# A nanobody against the strand face of an anti-sigma factor antagonist

The surface this nanobody covers is a set of strands and adjoining loops on an anti-sigma factor antagonist from Aliidiomarina. Hydrophobic side chains lie there among polar and charged ones.

The target sequence is: MSLTTEYANEGKQFIIHVSGRFDFSRVQEFRKSYDGMKESVRQVVIDFRKTEYIDSSGLGMLLNMRKSLGVDGRSYYLINCTASVRKVLDISRFDKLFVID

The starting nanobody is: QVQLVESGGGLVQAGGSLRLSCAASERTLREYNMGWFRQAPGKEREFVAAINAKSGRTDYADSVKGRFTISRDNNKNTISLQMNSLKPEDTAVYYCAATQGRSLLSLIVLYDHWGQGTQVTVSS

Predicted structure:
Amino acid sequence: MSLTTEYANEGKQFIIHVSGRFDFSRVQEFRKSYDGMKESVRQVVIDFRKTEYIDSSGLGMLLNMRKSLGVDGRSYYLINCTASVRKVLDISRFDKLFVID
Amino acid sequence: QVQLVESGGGLVQAGGSLRLSCAASERTLREYNMGWFRQAPGKEREFVAAINAKSGRTDYADSVKGRFTISRDNNKNTISLQMNSLKPEDTAVYYCAATQGRSLLSLIVLYDHWGQGTQVTVSS
Repeated sequence: MSLTTEYANEGKQFIIHVSGRFDFSRVQEFRKSYDGMKESVRQVVIDFRKTEYIDSSGLGMLLNMRKSLGVDGRSYYLINCTASVRKVLDISRFDKLFVID
Repeated sequence: QVQLVESGGGLVQAGGSLRLSCAASERTLREYNMGWFRQAPGKEREFVAAINAKSGRTDYADSVKGRFTISRDNNKNTISLQMNSLKPEDTAVYYCAATQGRSLLSLIVLYDHWGQGTQVTVSS
């Protein structure tokens, strides 16, 4: 099992919980996870608490999501990263596009 | 383990004020980011206010800015929410919450410890 979603803060926050590997094998599942996301969402959050692995495909999936959902009035967050996931994000300078916490 | 207990809720007329308090029973709160959240009947829990442990910076939902003030009293090991100019739409169960090691304040998913809540009812 790899992805669940929820809204919070009266529909202003949308959270995608990722478990296991965040790589090419999850592309369709991840893309579907934000289909039909409410327009009221102002904060999009990816929760990596249970994510063990991310690679260049995973990074591309995050970039495609940000591009697809837009940046006018929206902020993007990557939270609860393990040490290995955080290292990949830091090397790739994802802090320029996402708030990492 | 942090156990959080809210107090100070009650019934108040519109335009009135209430002060909520939150205390921990077993640990100091000075190292925790602390937040207030609320949940009206039939709605999701929403962010109200928070205070950062390290910097003391505060953040507020737009709907309460200028009316509500969060504060920390390290001597009493409490945080408080002063609620002025209350409106019927402020009616909700108010929850105190805590998390450590975070710079973000308004994301509900980051909070690990929650109180049981205290009811605030604002009549018109």

Numbering runs sequentially along each chain rather than by an antibody scheme. The binder's third hypervariable loop, CDR3, lies against the target's Val45, Tyr77, Ile79 and Val99 and forms hydrogen bonds to its Gln13, Gln43, Asn80 and Asp101. The binder's framework meets the target's Asn9 and Glu10.

All structures and binding effects described here come from computational prediction, not experiment. Each variant is built on and compared with the template, the best design so far. Every substitution is in the binder's CDR3.

## Variant 1: R102M, S103F, L107E

In the binder, Arg102 hydrogen-bonds to the target's Asn80 and sits near its like-charged Arg49. Ser103 hydrogen-bonds to the target's Asp101, and Leu107 rests against its Gln13, Gln43, Val45 and Tyr77. This variant's engagement with the target likely fades, and no reliable pose emerges. Lost hydrogen bonds or a charge on a partly hydrophobic patch could be responsible.

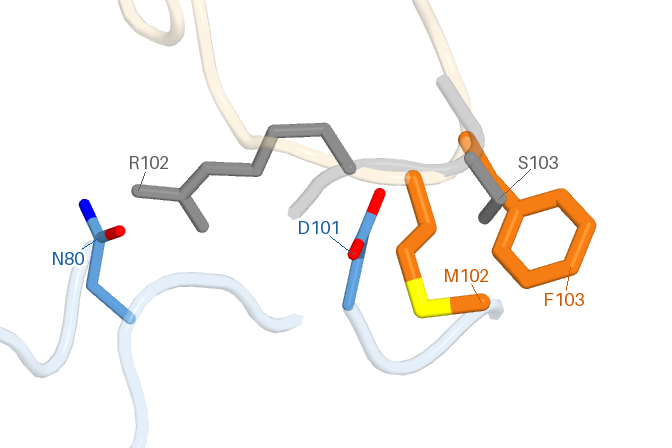
S103F and R102M, overlaid on the template's pose near the target's Asn80 and Asp101, with old side chains gray, new ones orange and target residues blue. In every panel, a dashed line is a polar contact in that particular model; the description keeps to bonds found in a majority of the models.

## Variant 2: S106T

The binder's Ser106 hydrogen-bonds to the target's Gln43 and, through its backbone, to Gln13. The S106T variant is predicted to lose affinity, and its placement is uncertain. Threonine keeps the hydroxyl, so its extra methyl group may crowd the site or alter the loop's shape.

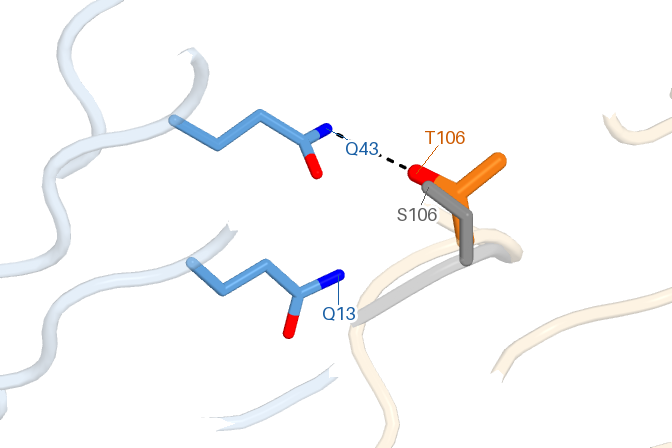
S106T beside the target's Gln13 and Gln43.

## Variant 3: L107V

Leu107 spans the target's Gln13, Gln43, Val45 and Tyr77. If L107V is made, binding is likely to be poorer. The model cannot place this variant with confidence. Valine is still hydrophobic but one carbon smaller, and may not fill the space.

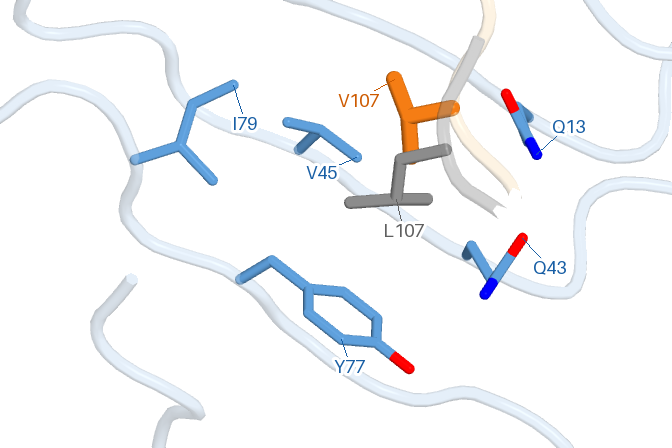
L107V with the target's Gln13, Gln43, Val45, Tyr77 and Ile79.

## Variant 4: G101N, L104N, L110I

The binder's Gly101 grazes the target's Asp101. Leu104 lies against the target's Tyr77, Val99 and Asp101, with a backbone hydrogen bond to the last, while Leu110 contacts its Ile79. Swap in all three substitutions and the binder is expected to end up weaker. No dependable pose results, and their separate effects cannot be told apart.

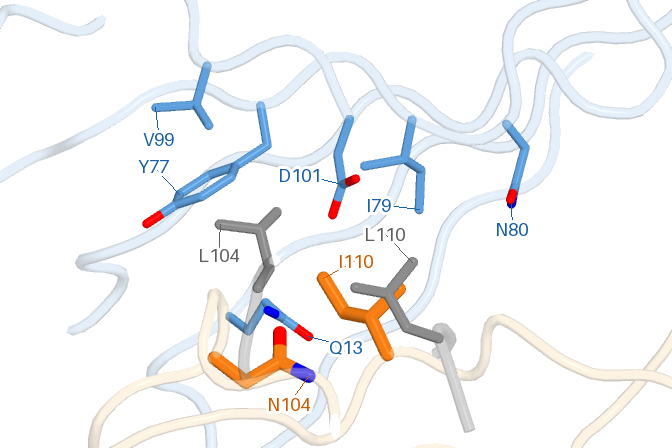
L110I and L104N near the target's Tyr77, Ile79, Val99 and Asp101.

## Variant 5: R102Y, L107S, V109A

Arg102 bonds to the target's Asn80, Leu107 covers the patch around its Val45, and Val109 just brushes its His17 and Ile79. These substitutions are predicted to leave the binder less able to bind, with no settled pose. Shrinking two hydrophobic side chains may cost packing, although tyrosine could also contribute.

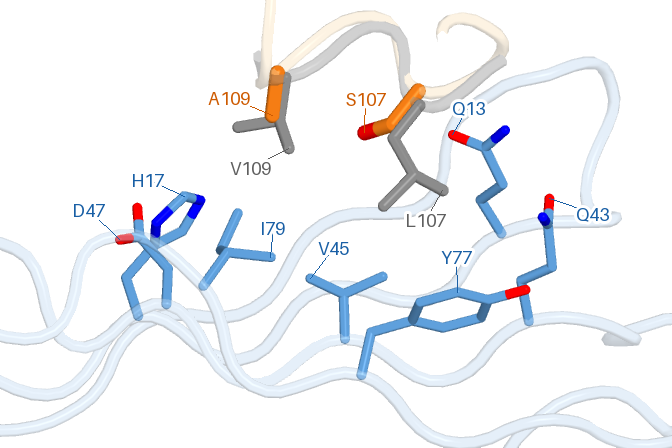
L107S and V109A, overlaid on the template's pose near the target's His17, Val45, Tyr77 and Ile79.

## Variant 6: L104W

Leu104 sits against the target's Tyr77, Val99 and Asp101. The L104W variant's engagement with the target likely weakens, and its position is unresolved. Tryptophan offers more hydrophobic surface, but its rigid double ring may be too bulky here.

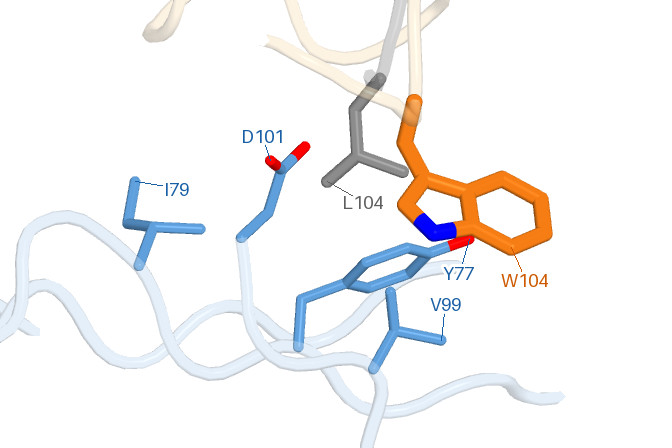
L104W with the target's Tyr77, Ile79, Val99 and Asp101.

## Variant 7: R102V

Arg102 hydrogen-bonds to the target's Asn80 while bringing a positive charge near its Arg49. The R102V variant is predicted to gain affinity and becomes the template.

Val102 rests against the target's Asp101, and the whole binder shifts. In the framework, Lys43 and Glu44 lose contact with the target's Glu10, and Arg45 loses its backbone bond to the target's Asn9. The binder's Asp62 gains a backbone hydrogen bond to Glu10, though both it and the binder's Glu46 now bring negative charge near that residue. Relief of repulsion from Arg49 may help in this setting, but its effect cannot be separated from that of the new pose.

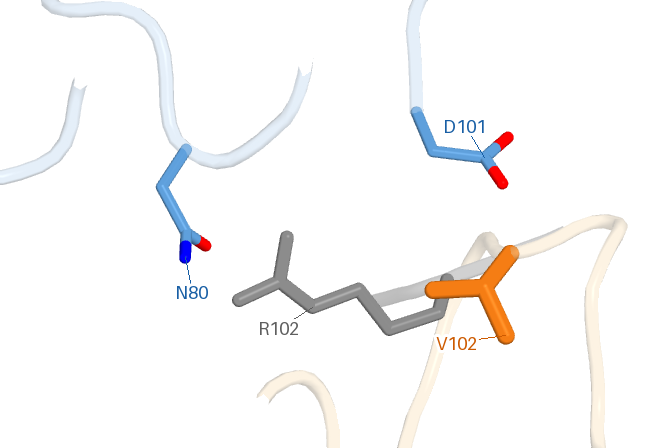
R102V near the target's Asn80 and Asp101.

## Variant 8: S103G, S106R, L107N

In the new template, Ser103 still bonds to the target's Asp101, Ser106 bonds to its Gln13, and Leu107 contacts its Ile15, Val45 and Ile79. If these substitutions are made, binding is likely to be much poorer. No trustworthy pose is found. Two hydroxyls and a hydrophobic contact disappear together, and any of them could matter.

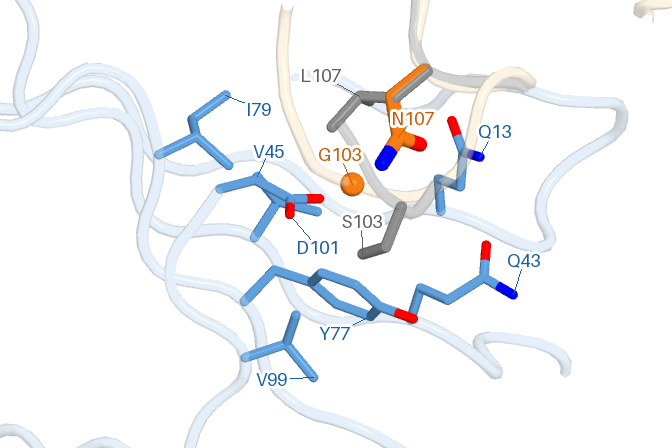
L107N and S103G, overlaid on the template's pose near the target's Val45, Tyr77, Ile79 and Asp101.

## Variant 9: S106D

Ser106 makes a hydrogen bond to the target's Gln13. Swap in S106D and the modelled binder ends up far weaker, without a clear placement. Aspartate is larger, charged and normally unable to donate a side-chain hydrogen bond. Together with the threonine result, this suggests a site that suits serine closely.

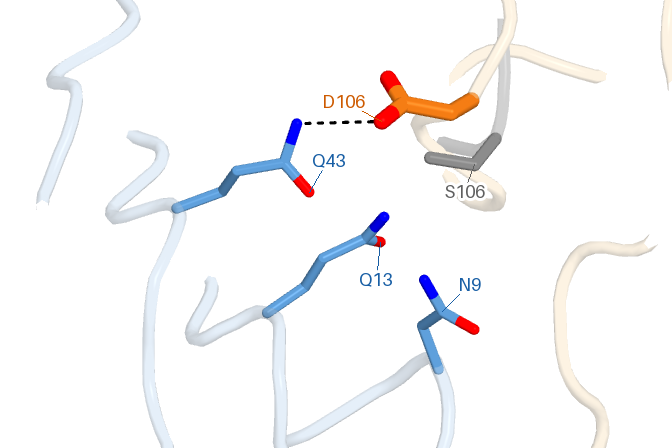
S106D with the target's Asn9, Gln13 and Gln43.

## Variant 10: L107S

Leu107 lies on a hydrophobic patch formed by the target's Ile15, Val45 and Ile79. The L107S substitution is predicted to leave the binder less able to bind. Ser107 makes only glancing contact with the target's Gln13 and Ile15. As with valine, the smaller side chain probably leaves the patch poorly covered.

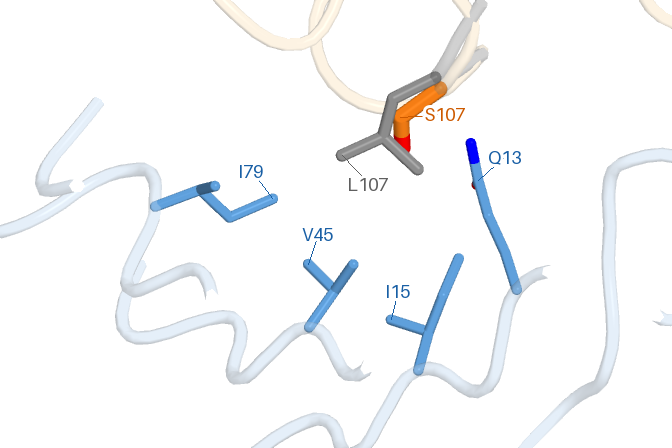
L107S with the target's Gln13, Ile15, Val45 and Ile79.

## Variant 11: S103R

Ser103 holds the target's Asp101 through both backbone and side-chain hydrogen bonds. The S103R variant's engagement with the target likely fades sharply, and no convincing pose remains. Arginine could in principle pair with aspartate, but its long side chain probably cannot reproduce serine's close-range geometry.

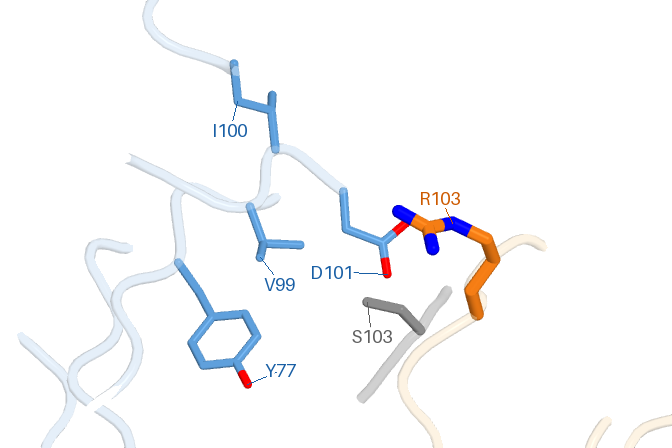
S103R with the target's Tyr77, Val99, Ile100 and Asp101.

## Variant 12: S106I, L107F, L110F

Ser106 bonds to the target's Gln13, Leu107 covers its Ile15, Val45 and Ile79, and Leu110 contacts its Ile79 and Asp101. This variant is predicted to lose a great deal of affinity, and its docking is uncertain. All three side chains grow, so crowding is plausible, as is a cost from losing the hydroxyl.

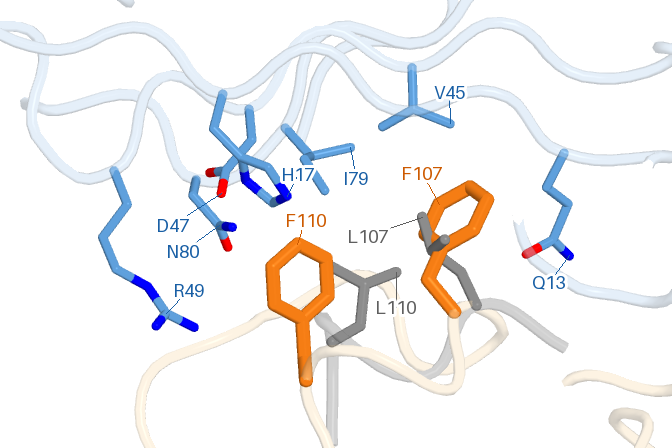
L107F and L110F near the target's Val45, Asp47, Arg49 and Ile79.

## Variant 13: S106G, L107V, V109I

Ser106 bonds to the target's Gln13, Leu107 covers its hydrophobic patch, and the backbone of Val109 now bonds to its Arg49. If these substitutions are made, binding is likely to be far poorer, and the model settles on no reliable arrangement. L107V was unfavorable alone on the starting design, and glycine removes a hydroxyl, but no single cause is isolated here.

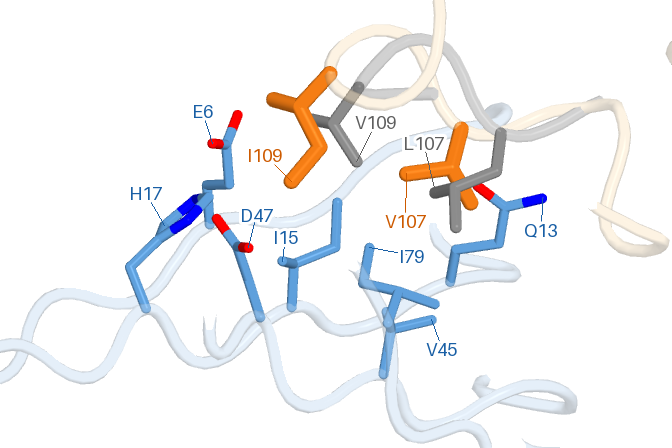
V109I and L107V near the target's Ile15, His17, Val45 and Ile79.

## Variant 14: L110E

Leu110 lies against the target's Ile79 and Asp101. Swap in L110E and the binder is expected to end up much weaker. Its pose is undetermined. Glutamate would put a negative charge beside both a hydrophobic residue and an acidic one, probably suiting neither.

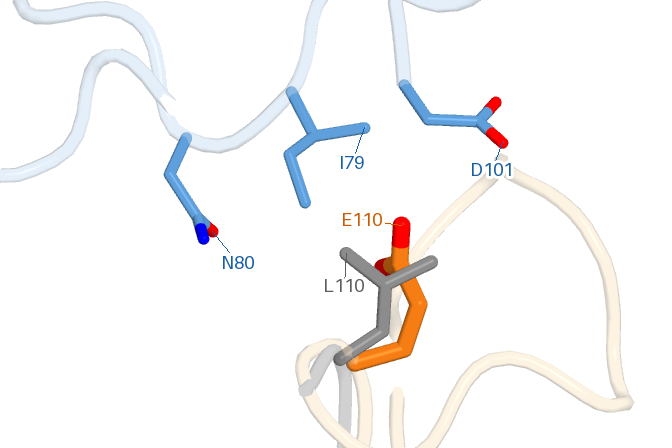
L110E, overlaid on the template's pose near the target's Ile79, Asn80 and Asp101.

## Variant 15: V109H

Val109 engages the target through a backbone hydrogen bond to Arg49. The V109H substitution is predicted to leave the binder far better able to bind, and this variant becomes the template.

His109 keeps that bond and adds another from its backbone to the target's Asn80. It also hydrogen-bonds to the target's Glu6 and lies against Ile15 and His17. The imidazole ring offers both a flat packing surface and polar nitrogens, which probably suits this mixed surface better than a small aliphatic group.

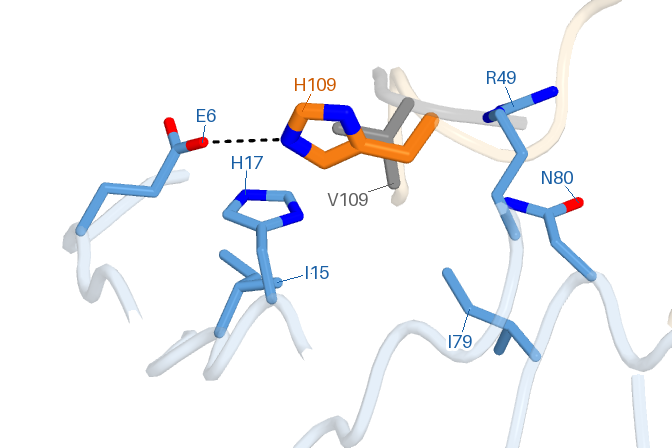
V109H with the target's Glu6, Ile15, His17, Arg49, Ile79 and Asn80.

## Variant 16: V102R, L104S, L107I

Val102 contacts the target's Asp101. Leu104 touches its Gln43 and Tyr77 and makes a backbone bond to Asp101, while Leu107 covers its Ile15, Val45 and Ile79. This variant's engagement with the target likely intensifies, and all three substitutions are kept.

The restored Arg102 makes a backbone hydrogen bond to the target's Asp101. Ser104 bonds to the target's Gln43 and still touches Tyr77, and Ile107 rests on its Val45 and Tyr77. Elsewhere in the binder, Ser103 gains packing against the target's Tyr77 and Asp101, and Asp112 forms a salt bridge with its Arg49. No substitution can take sole credit, but arginine at 102 is evidently acceptable in this arrangement.

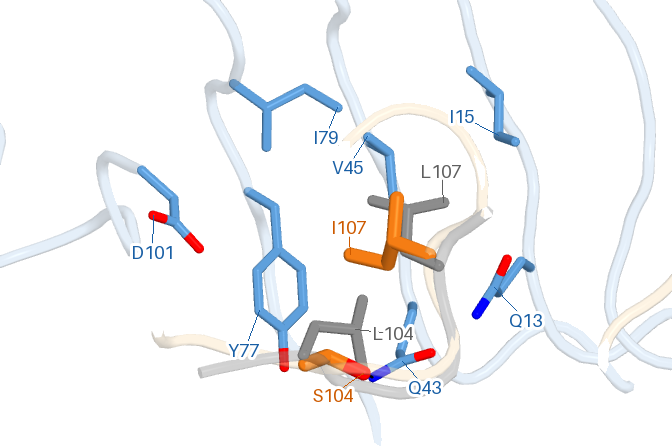
L107I and L104S near the target's Gln43, Val45, Tyr77 and Asp101.

## What the target asks of a binder

Variant 16 is the best design overall, with a confidently modelled interface and much stronger predicted binding than the start. Because position 102 has returned to arginine, its net substitutions are L104S, L107I and V109H.

The final sequence is: QVQLVESGGGLVQAGGSLRLSCAASERTLREYNMGWFRQAPGKEREFVAAINAKSGRTDYADSVKGRFTISRDNNKNTISLQMNSLKPEDTAVYYCAATQGRSSLSIIHLYDHWGQGTQVTVSS

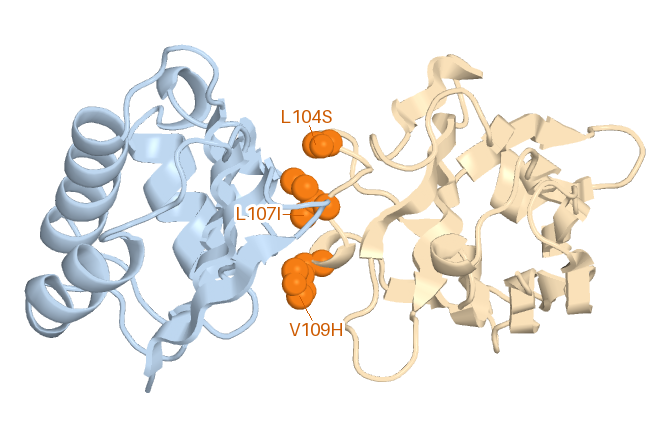
The final complex, with the target pale blue, the binder pale orange and side chains that differ from the start as orange spheres.

The predictions favor a CDR3 that combines small polar residues with medium-sized hydrophobic ones. Serines at binder positions 103 and 106 bond to the target's Asp101 and Gln13. Leucine or isoleucine at 107 covers the target's Val45, and leucine at 110 covers its Ile79. Histidine at 109, reaching the target's Glu6, Ile15 and His17, gives the largest predicted gain from a single substitution.

Binder positions 102 and 104 allow more choice, with valine or arginine at the first and leucine or serine at the second, depending on context. Further support comes from the binder's Asp112 pairing with the target's Arg49, and from its framework Asp62 and Ser63 bonding to the target's Glu10, with Asp62 also pairing with Lys12.

The predictions argue against arginine at binder position 103, tryptophan at 104, threonine or aspartate at 106, smaller side chains at 107, and a negative charge at 110.